The binder covers a patch of β-strands and an adjoining loop on a YtkA-like domain-containing protein from Campylobacterota. The strands present basic, polar and aromatic side chains, while the loop is rich in proline and methionine.

Target sequence: MKTLAKIFFTLLLGATLVQAAFSKDAKFRTTTVHITADKPLTTGSNTIIVTIKKNGKLITDAKVALKAFMPAMPGMPAMSSKANATNIGSGKYKATVNLAMSGTWQLHIFITPKKGKRSRVKTTLNF

Starting minibinder, 65 residues: DDDEEEAEFERTQERGFADPNITPEQIRELKELHMREWASFGVSPAVAERLWQMVLQGKEAYQQQ

Here is the predicted structure of the unmutated complex.
């Protein structure tokens, strides 16, 4: 019993340590984003990291902003949440986005590189 | 162009249920915009259609008051 419990605990812990609790990829033209969170998405504040590449190379010098939009539904008005991401290096940008209810959110990832035009990657967040 | 269509979509989400004079042609145009906007976020036509049916439920309830 003790030996079986140790094996189970070790395997479970190891599996959880090698993966983000939430992960999703999105792209537009040659720009790709990898979205991760350490915790499953929930109602309220969610801290996410967006990793951005263009033509396969990390984009390390951009200004990044997020907008989450939930269209109106019966009994609920449309909802919008905006956040500026902090550049944490290595093409990673960290933001806290408020998601006031579960469902399908439209996510805009606005990317303004140091040199060049602002662009946008669109995807969804579901929970 | 994409920014303008997005802004129009979001405006319709805030005001579309309150327009007492909306015509069937305008409703069809709103549906076309809805389907295009959700597709731009990677949403399947089946899911976007289901979301549209929820929009219609809200519109119908508003117009019956």
């Amino acid at each position: 019993m003790k030996t079986l419990a140790k094996i189970f605990f070790t395997l479970l812990l190891g599996a959880t340590l090698v993966q983000a609790a939430f992960s999703k990829d999105a792209k537009f033209r040659t720009t790709t984003v990898h979205i991760t969170a350490d915790k499953p998405l929930t109602t309220g504040s969610n801290t996410i990291i967006v990793t951005i590449k263009k033509n396969g190379k990390l984009i390390t010098d951009a200004k990044v902003a997020l907008k989450a939009f939930m269209p109106a539904m019966p009994g609920m008005p449309a909802m919008s949440s905006k956040a500026n991401a902090t550049n944490i290096g290595s093409g990673k940008y960290k933001a806290t986005v408020n998601l006031a209810m579960s469902g399908t959110w439209q996510l805009h990832i606005f990317i303004t590189p140091k040199k060049g035009k602002r662009s946008r990657v669109k995807t969804t967040l579901n929970f | 162009d994409d920014d303008e269509e997005e802004a129009e979509f979001e405006r319709t989400q805030e005001r579309g249920f309150a327009d007492p004079n909306i015509t069937p042609e305008q409703i069809r145009e709103l549906k076309e915009l809805h389907m295009r906007e959700w597709a731009s976020f990677g949403v399947s036509p089946a899911v976007a259609e289901r979301l549209w049916q929820m929009v219609l439920q809200g519109k119908e309830a508003y117009q019956q008051q």

The binder's first helix lies against target Lys67, Phe69, Pro71, His108 and Arg120. Its second covers the strands around target Gln106 and Lys122, and its third reaches target Met73 in the loop. All structures and binding outcomes here are computed, not measured. Each mutant is compared with the parent, the best design up to that point.

## Mutant 1: position 6

Introduced into the starting binder, glutamine in place of Glu6 produces a large gain in predicted binding. The glutamate, in the first helix, hydrogen-bonds to target His108 and forms a salt bridge with target Arg120. Glutamine gives up both, still rests against His108, and hydrogen-bonds to target Gln106. A neutral amide, able to donate and accept hydrogen bonds, may suit this spot better. The mutant becomes the parent.

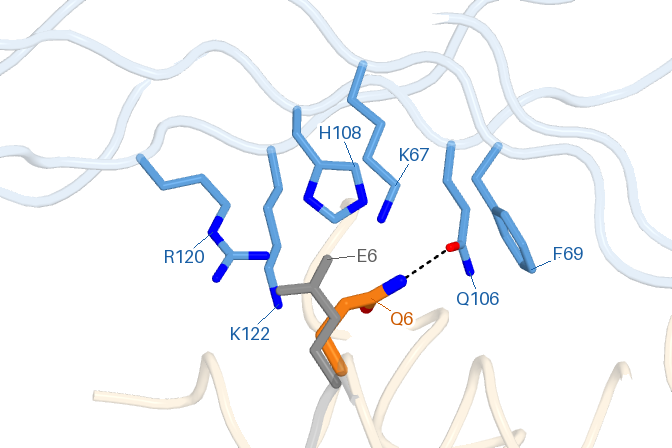
Glutamine (orange) in place of Glu6 (gray), with target Gln106, His108 and Arg120 in blue. In every panel, a dashed line is a polar contact in that particular model; only those that persist from model to model count as bonds in the text.

## Mutant 2: position 10

Modeling suggests that, with aspartate in place of Glu10, the binder loses affinity. Both acids touch target Phe69, but only glutamate pairs with target Lys67, probably because it is one carbon longer. Binder Asp2 also loses its salt bridge to target Lys122.

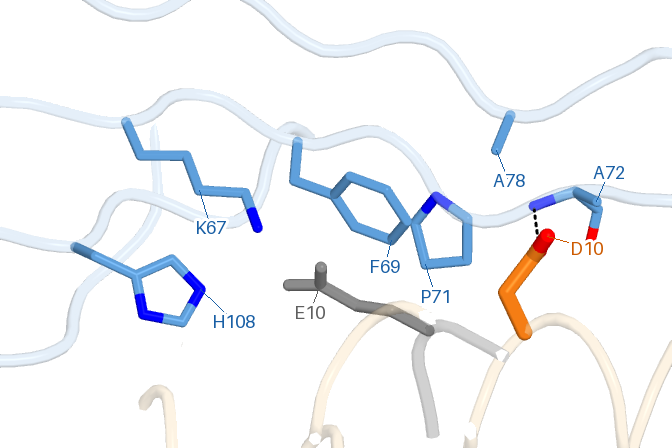
Aspartate in place of Glu10, near target Lys67 and Phe69.

## Mutant 3: positions 3, 37 and 54

With glutamate in place of Asp3, arginine in place of Glu37 and alanine in place of Met54, predicted binding suffers. Position 3 keeps its salt bridge to target Arg118 but loses the one to Arg120. Binder Arg37 brings positive charge near target Arg120 and Lys122, and Ala54 scarcely reaches target Met73. Other contacts shift too, and no single mutation can be blamed.

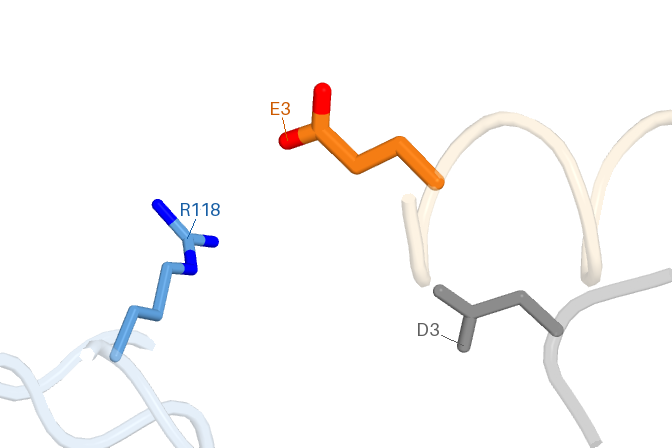
Glutamate in place of Asp3 beside target Arg118, with the parent overlaid on the mutant's pose.

## Mutant 4: positions 10, 41 and 54

Due to isoleucine in place of Glu10, serine in place of Phe41 and tyrosine in place of Met54, the modeled interaction is severely undermined. In the parent, Glu10 pairs with target Lys67, Met54 touches target Met73, and Phe41 sits against target Gln106, His108, Lys122 and Thr123. The mutant cannot be placed reliably, so its contacts are unknown.

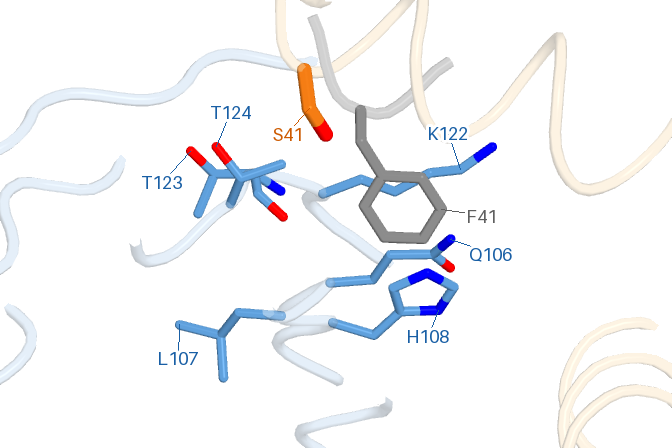
Serine in place of Phe41, among target Gln106, His108, Lys122 and Thr123.

## Mutant 5: position 9

By the model's reckoning, the mutant with glycine in place of Phe9 is a far weaker binder than the parent. The parent's ring lies against target Phe69 and Pro71, whereas the mutant's position is uncertain. Glycine removes that nonpolar surface and may also loosen the first helix.

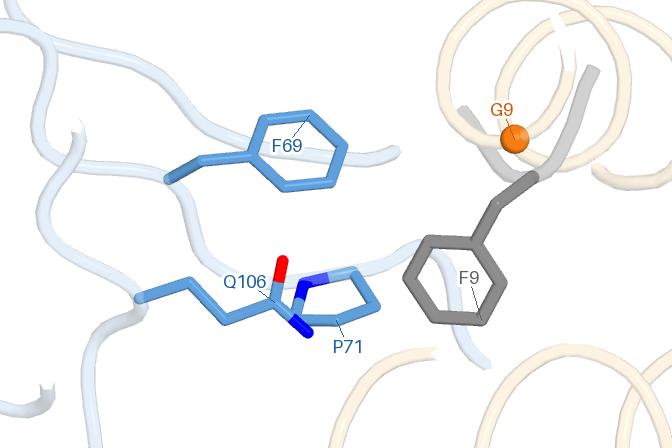
Glycine in place of Phe9, near target Phe69 and Pro71.

## Mutant 6: position 40

Tryptophan in place of Ser40 leaves a much weaker predicted binder. The serine, in the second helix, hydrogen-bonds to target Lys122. No dependable complex emerges with tryptophan, whose bulky ring plausibly forfeits that bond and crowds the strand.

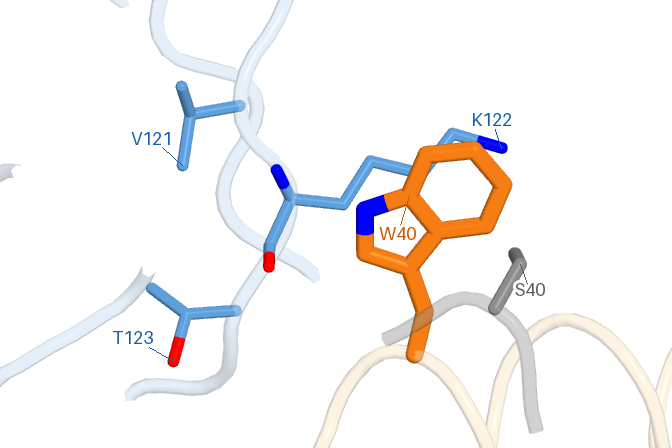
Tryptophan in place of Ser40, overlaid on the parent's pose beside target Lys122.

## Mutant 7: positions 10, 41 and 51

Introduced together, alanine in place of Glu10, lysine in place of Phe41 and tyrosine in place of Leu51 produce a large loss in computed binding. The acid facing target Lys67 and the ring on the strands are both removed, while binder Leu51 has no consistent contact to lose. The new arrangement is unresolved, and this mutant cannot separate the three effects.

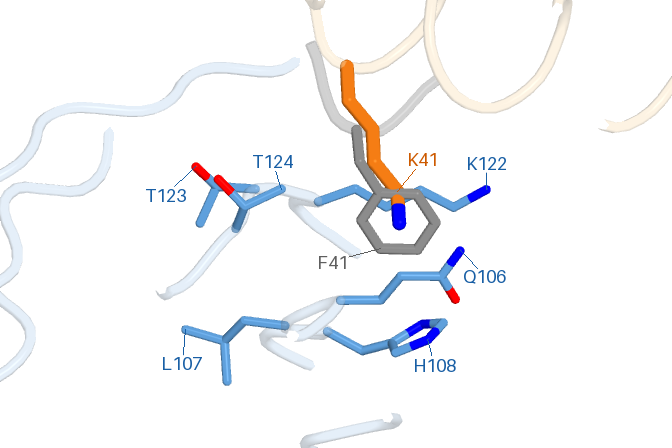
Lysine in place of Phe41, overlaid on the parent's pose near target His108 and Lys122.

## Mutant 8: positions 1, 10 and 41

Modeling suggests that, with glycine in place of Asp1, alanine in place of Glu10 and lysine in place of Phe41, the binder loses much of its affinity. Again its placement is unreliable. Binder Asp1 makes no lasting contact in the parent, so the two mutations shared with the previous mutant are the likelier cause.

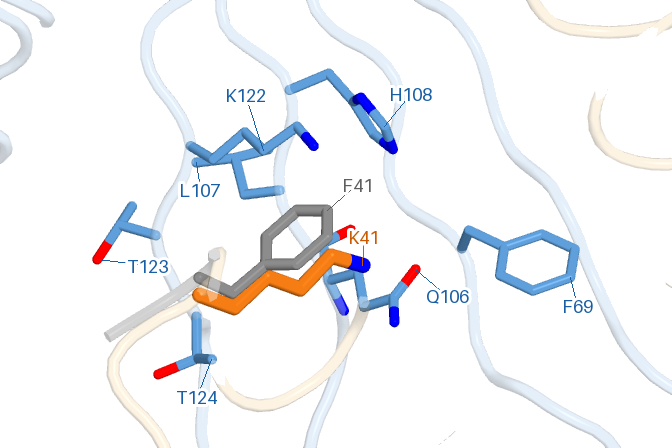
Lysine in place of Phe41, overlaid on the parent's pose with target Phe69, Gln106 and Lys122.

## Mutant 9: position 2

With tyrosine in place of Asp2, predicted binding suffers. The aspartate forms a salt bridge with target Lys122, whereas tyrosine only grazes target Lys67 and Arg120. An acid at the start of the first helix seems a better match for this basic surface.

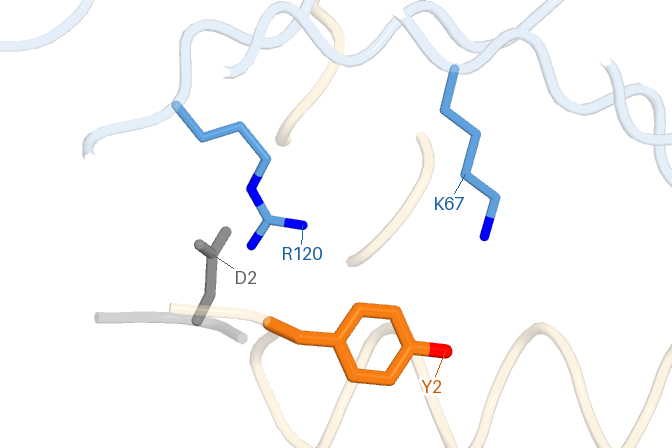
Tyrosine in place of Asp2 near target Lys67 and Arg120, with the parent overlaid on the mutant's pose.

## Mutant 10: position 41

Due to aspartate in place of Phe41, the modeled interaction is badly undermined. No trustworthy binding geometry is found. Although target Lys122 offers an opposite charge nearby, a short acid apparently cannot replace a ring that spans two strands.

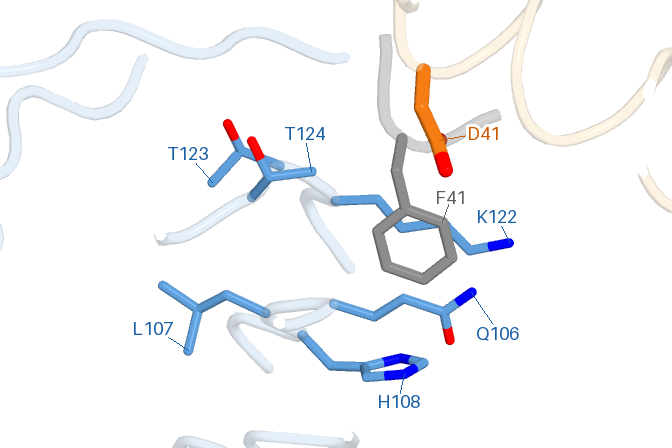
Aspartate in place of Phe41, overlaid on the parent's pose near target His108 and Lys122.

## Mutant 11: position 6

By the model's reckoning, the mutant with tyrosine in place of Gln6 binds far more weakly than the parent. Glutamine fits against target His108 and hydrogen-bonds to target Gln106. Tyrosine may be too large and rigid for that space, though the structure is too uncertain to confirm this.

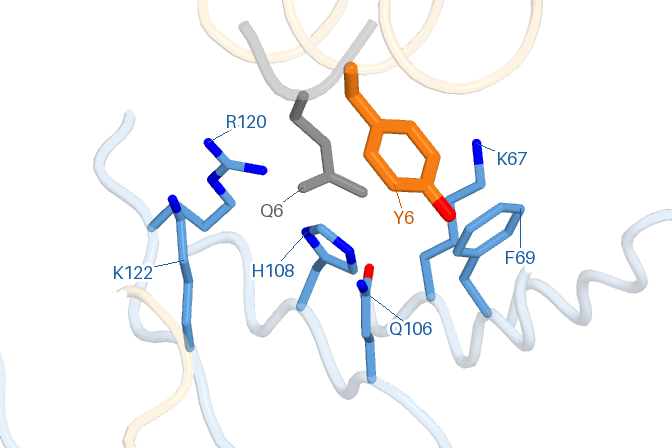
Tyrosine in place of Gln6, near target Gln106 and His108.

## Mutant 12: position 41

Asparagine in place of Phe41 leaves the binder with much lower predicted affinity. Its contacts cannot be assigned. Since asparagine is neutral, the result with aspartate probably reflects more than charge: both lack the broad nonpolar face that meets target His108 and its neighbors.

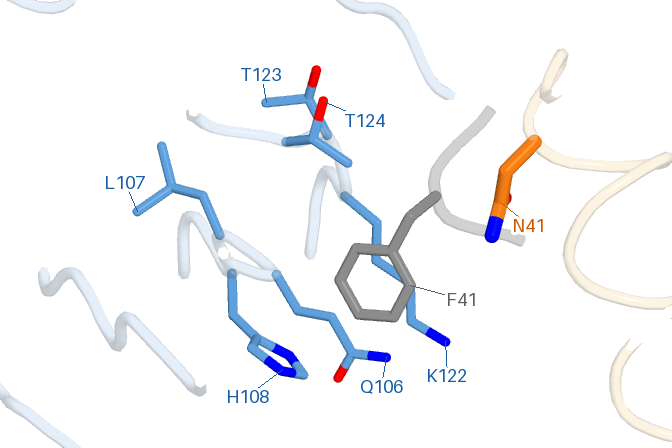
Asparagine in place of Phe41, overlaid on the parent's pose near target Gln106 and His108.

## Mutant 13: position 41

Introduced alone, lysine in place of Phe41 produces a large loss in predicted binding. The model settles on no clear complex. Lysine removes the ring and may repel target Lys122. This mutation could account for mutants 7 and 8, although their other mutations need not be harmless.

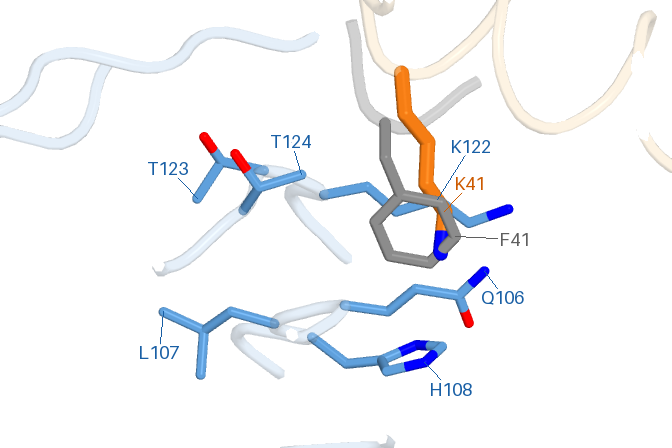
Lysine in place of Phe41, overlaid on the parent's pose near target Lys122 and Thr123.

## Mutant 14: position 54

Modeling suggests that, with arginine in place of Met54, the binder gains affinity. Methionine rests on target Met73 and arginine merely brushes it, so the local contact does not explain the gain. Elsewhere, binder Phe17, Trp38 and Leu51 pick up contacts with target Met73, Thr124 and Thr104, respectively, suggesting that the helices settle differently. This mutant becomes the parent.

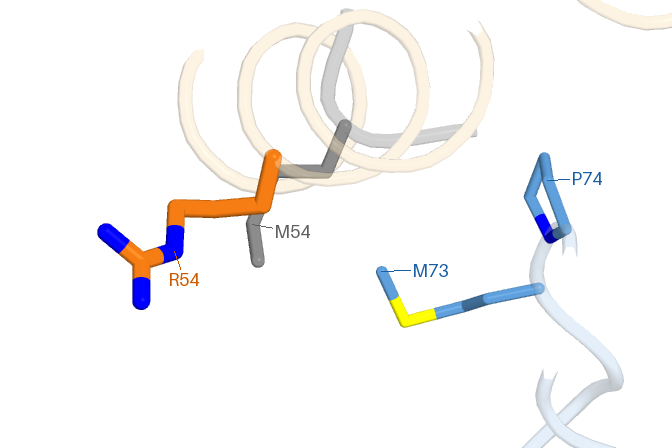
Arginine in place of Met54, beside target Met73 and Pro74.

## Mutant 15: position 9

With leucine in place of Phe9, predicted binding is essentially unaffected. The contact with target Pro71 lapses, as do the links from binder Asp2 to target Lys122 and from binder Gln6 to target Gln106, so none appears indispensable. The earlier loss with glycine may therefore reflect helix flexibility or missing bulk. The parent keeps Phe9.

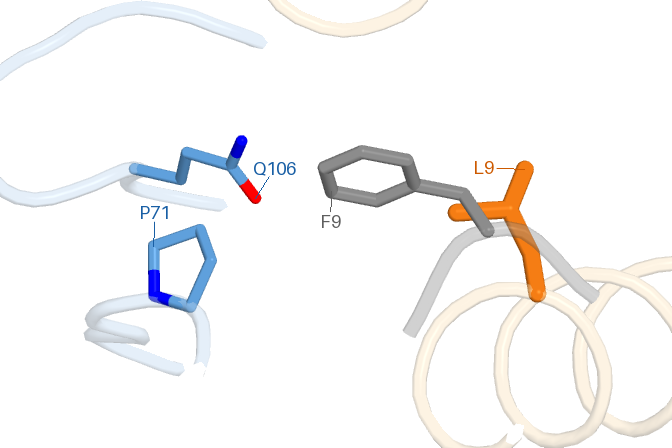
Leucine in place of Phe9, near target Pro71 and Gln106.

## Mutant 16: positions 43, 59 and 62

Due to alanine in place of Val43, tryptophan in place of Lys59 and leucine in place of Tyr62, the modeled interaction is reinforced. Position 43, in a binder loop, loses a marginal contact with target Thr124. In the third helix, Trp59 meets target Pro74 and Leu62 meets target Pro74 and Gly75, as their predecessors do, and binder Val55 now joins them on Pro74. Better nonpolar packing around the proline is plausible, but no mutation is isolated. All three carry forward.

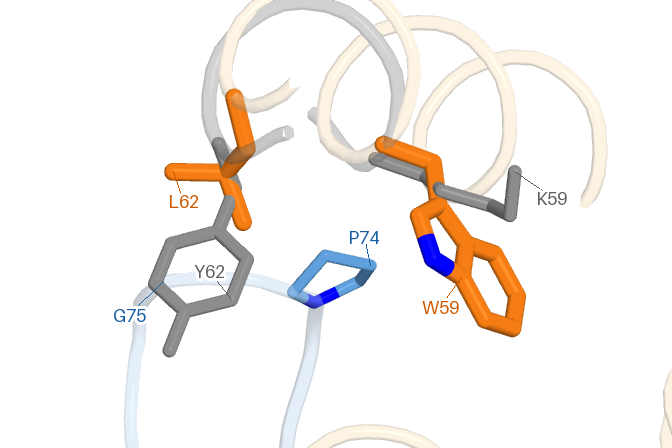
Tryptophan in place of Lys59 and leucine in place of Tyr62, beside target Pro74 and Gly75.

## Mutant 17: position 38

By the model's reckoning, the mutant with leucine in place of Trp38 is a far weaker binder than the parent. From the second helix, tryptophan spans target Pro71, Thr104, Trp105, Gln106 and Thr124. Leucine only skims Gln106 and seems too small to cover this area. Trp38 stays.

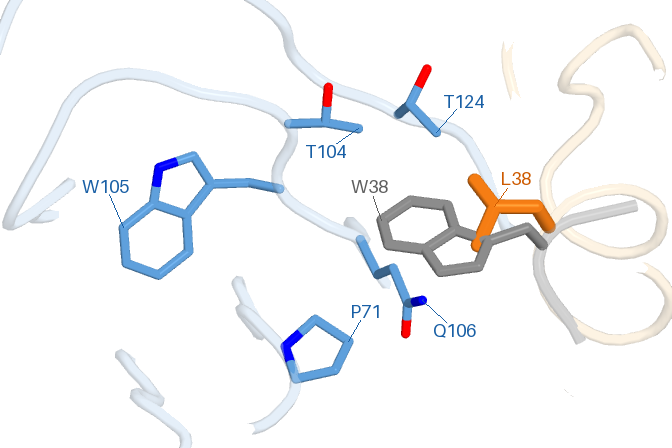
Leucine in place of Trp38, among target Pro71, Thr104, Trp105, Gln106 and Thr124.

## Overall best design

Mutant 16 ranks highest, with predicted binding far better than that of the start. It carries Gln6, Ala43, Arg54, Trp59 and Leu62.

Final sequence: DDDEEQAEFERTQERGFADPNITPEQIRELKELHMREWASFGASPAVAERLWQRVLQGWEALQQQ

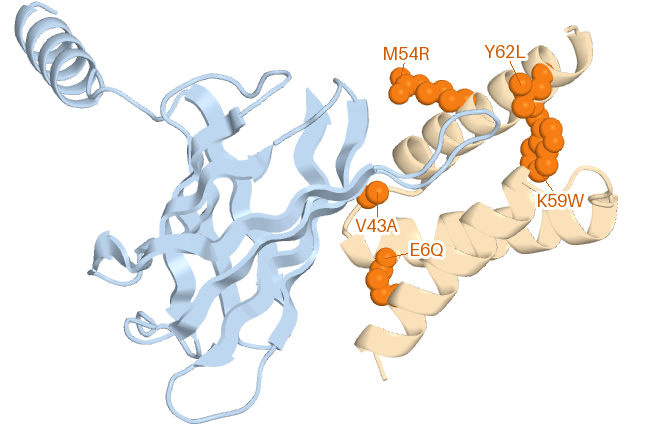
The final complex, with the target pale blue, the binder pale orange and the side chains that differ from the start as orange spheres.

## What the predictions favor

The predictions favor two aromatic anchors on the target's strands, binder Trp38 and Phe41, with a small hydrogen-bonding serine at position 40. In the first helix they favor Asp2 and Glu10 facing the target's basic residues, but neutral glutamine at position 6. That glutamine still lies against target His108 in the final complex, although its hydrogen bond to target Gln106 is absent. Position 9 accepts phenylalanine or leucine.

Near the target's loop, arginine is preferred to methionine at binder position 54. Nonpolar Trp59 and Leu62 around target Pro74 are favored as a set with Ala43.

The predictions argue against polar or charged replacements for Phe41, leucine at position 38, glycine at 9, large rings at 6 or 40, tyrosine at 2 and a shortened acid at 10.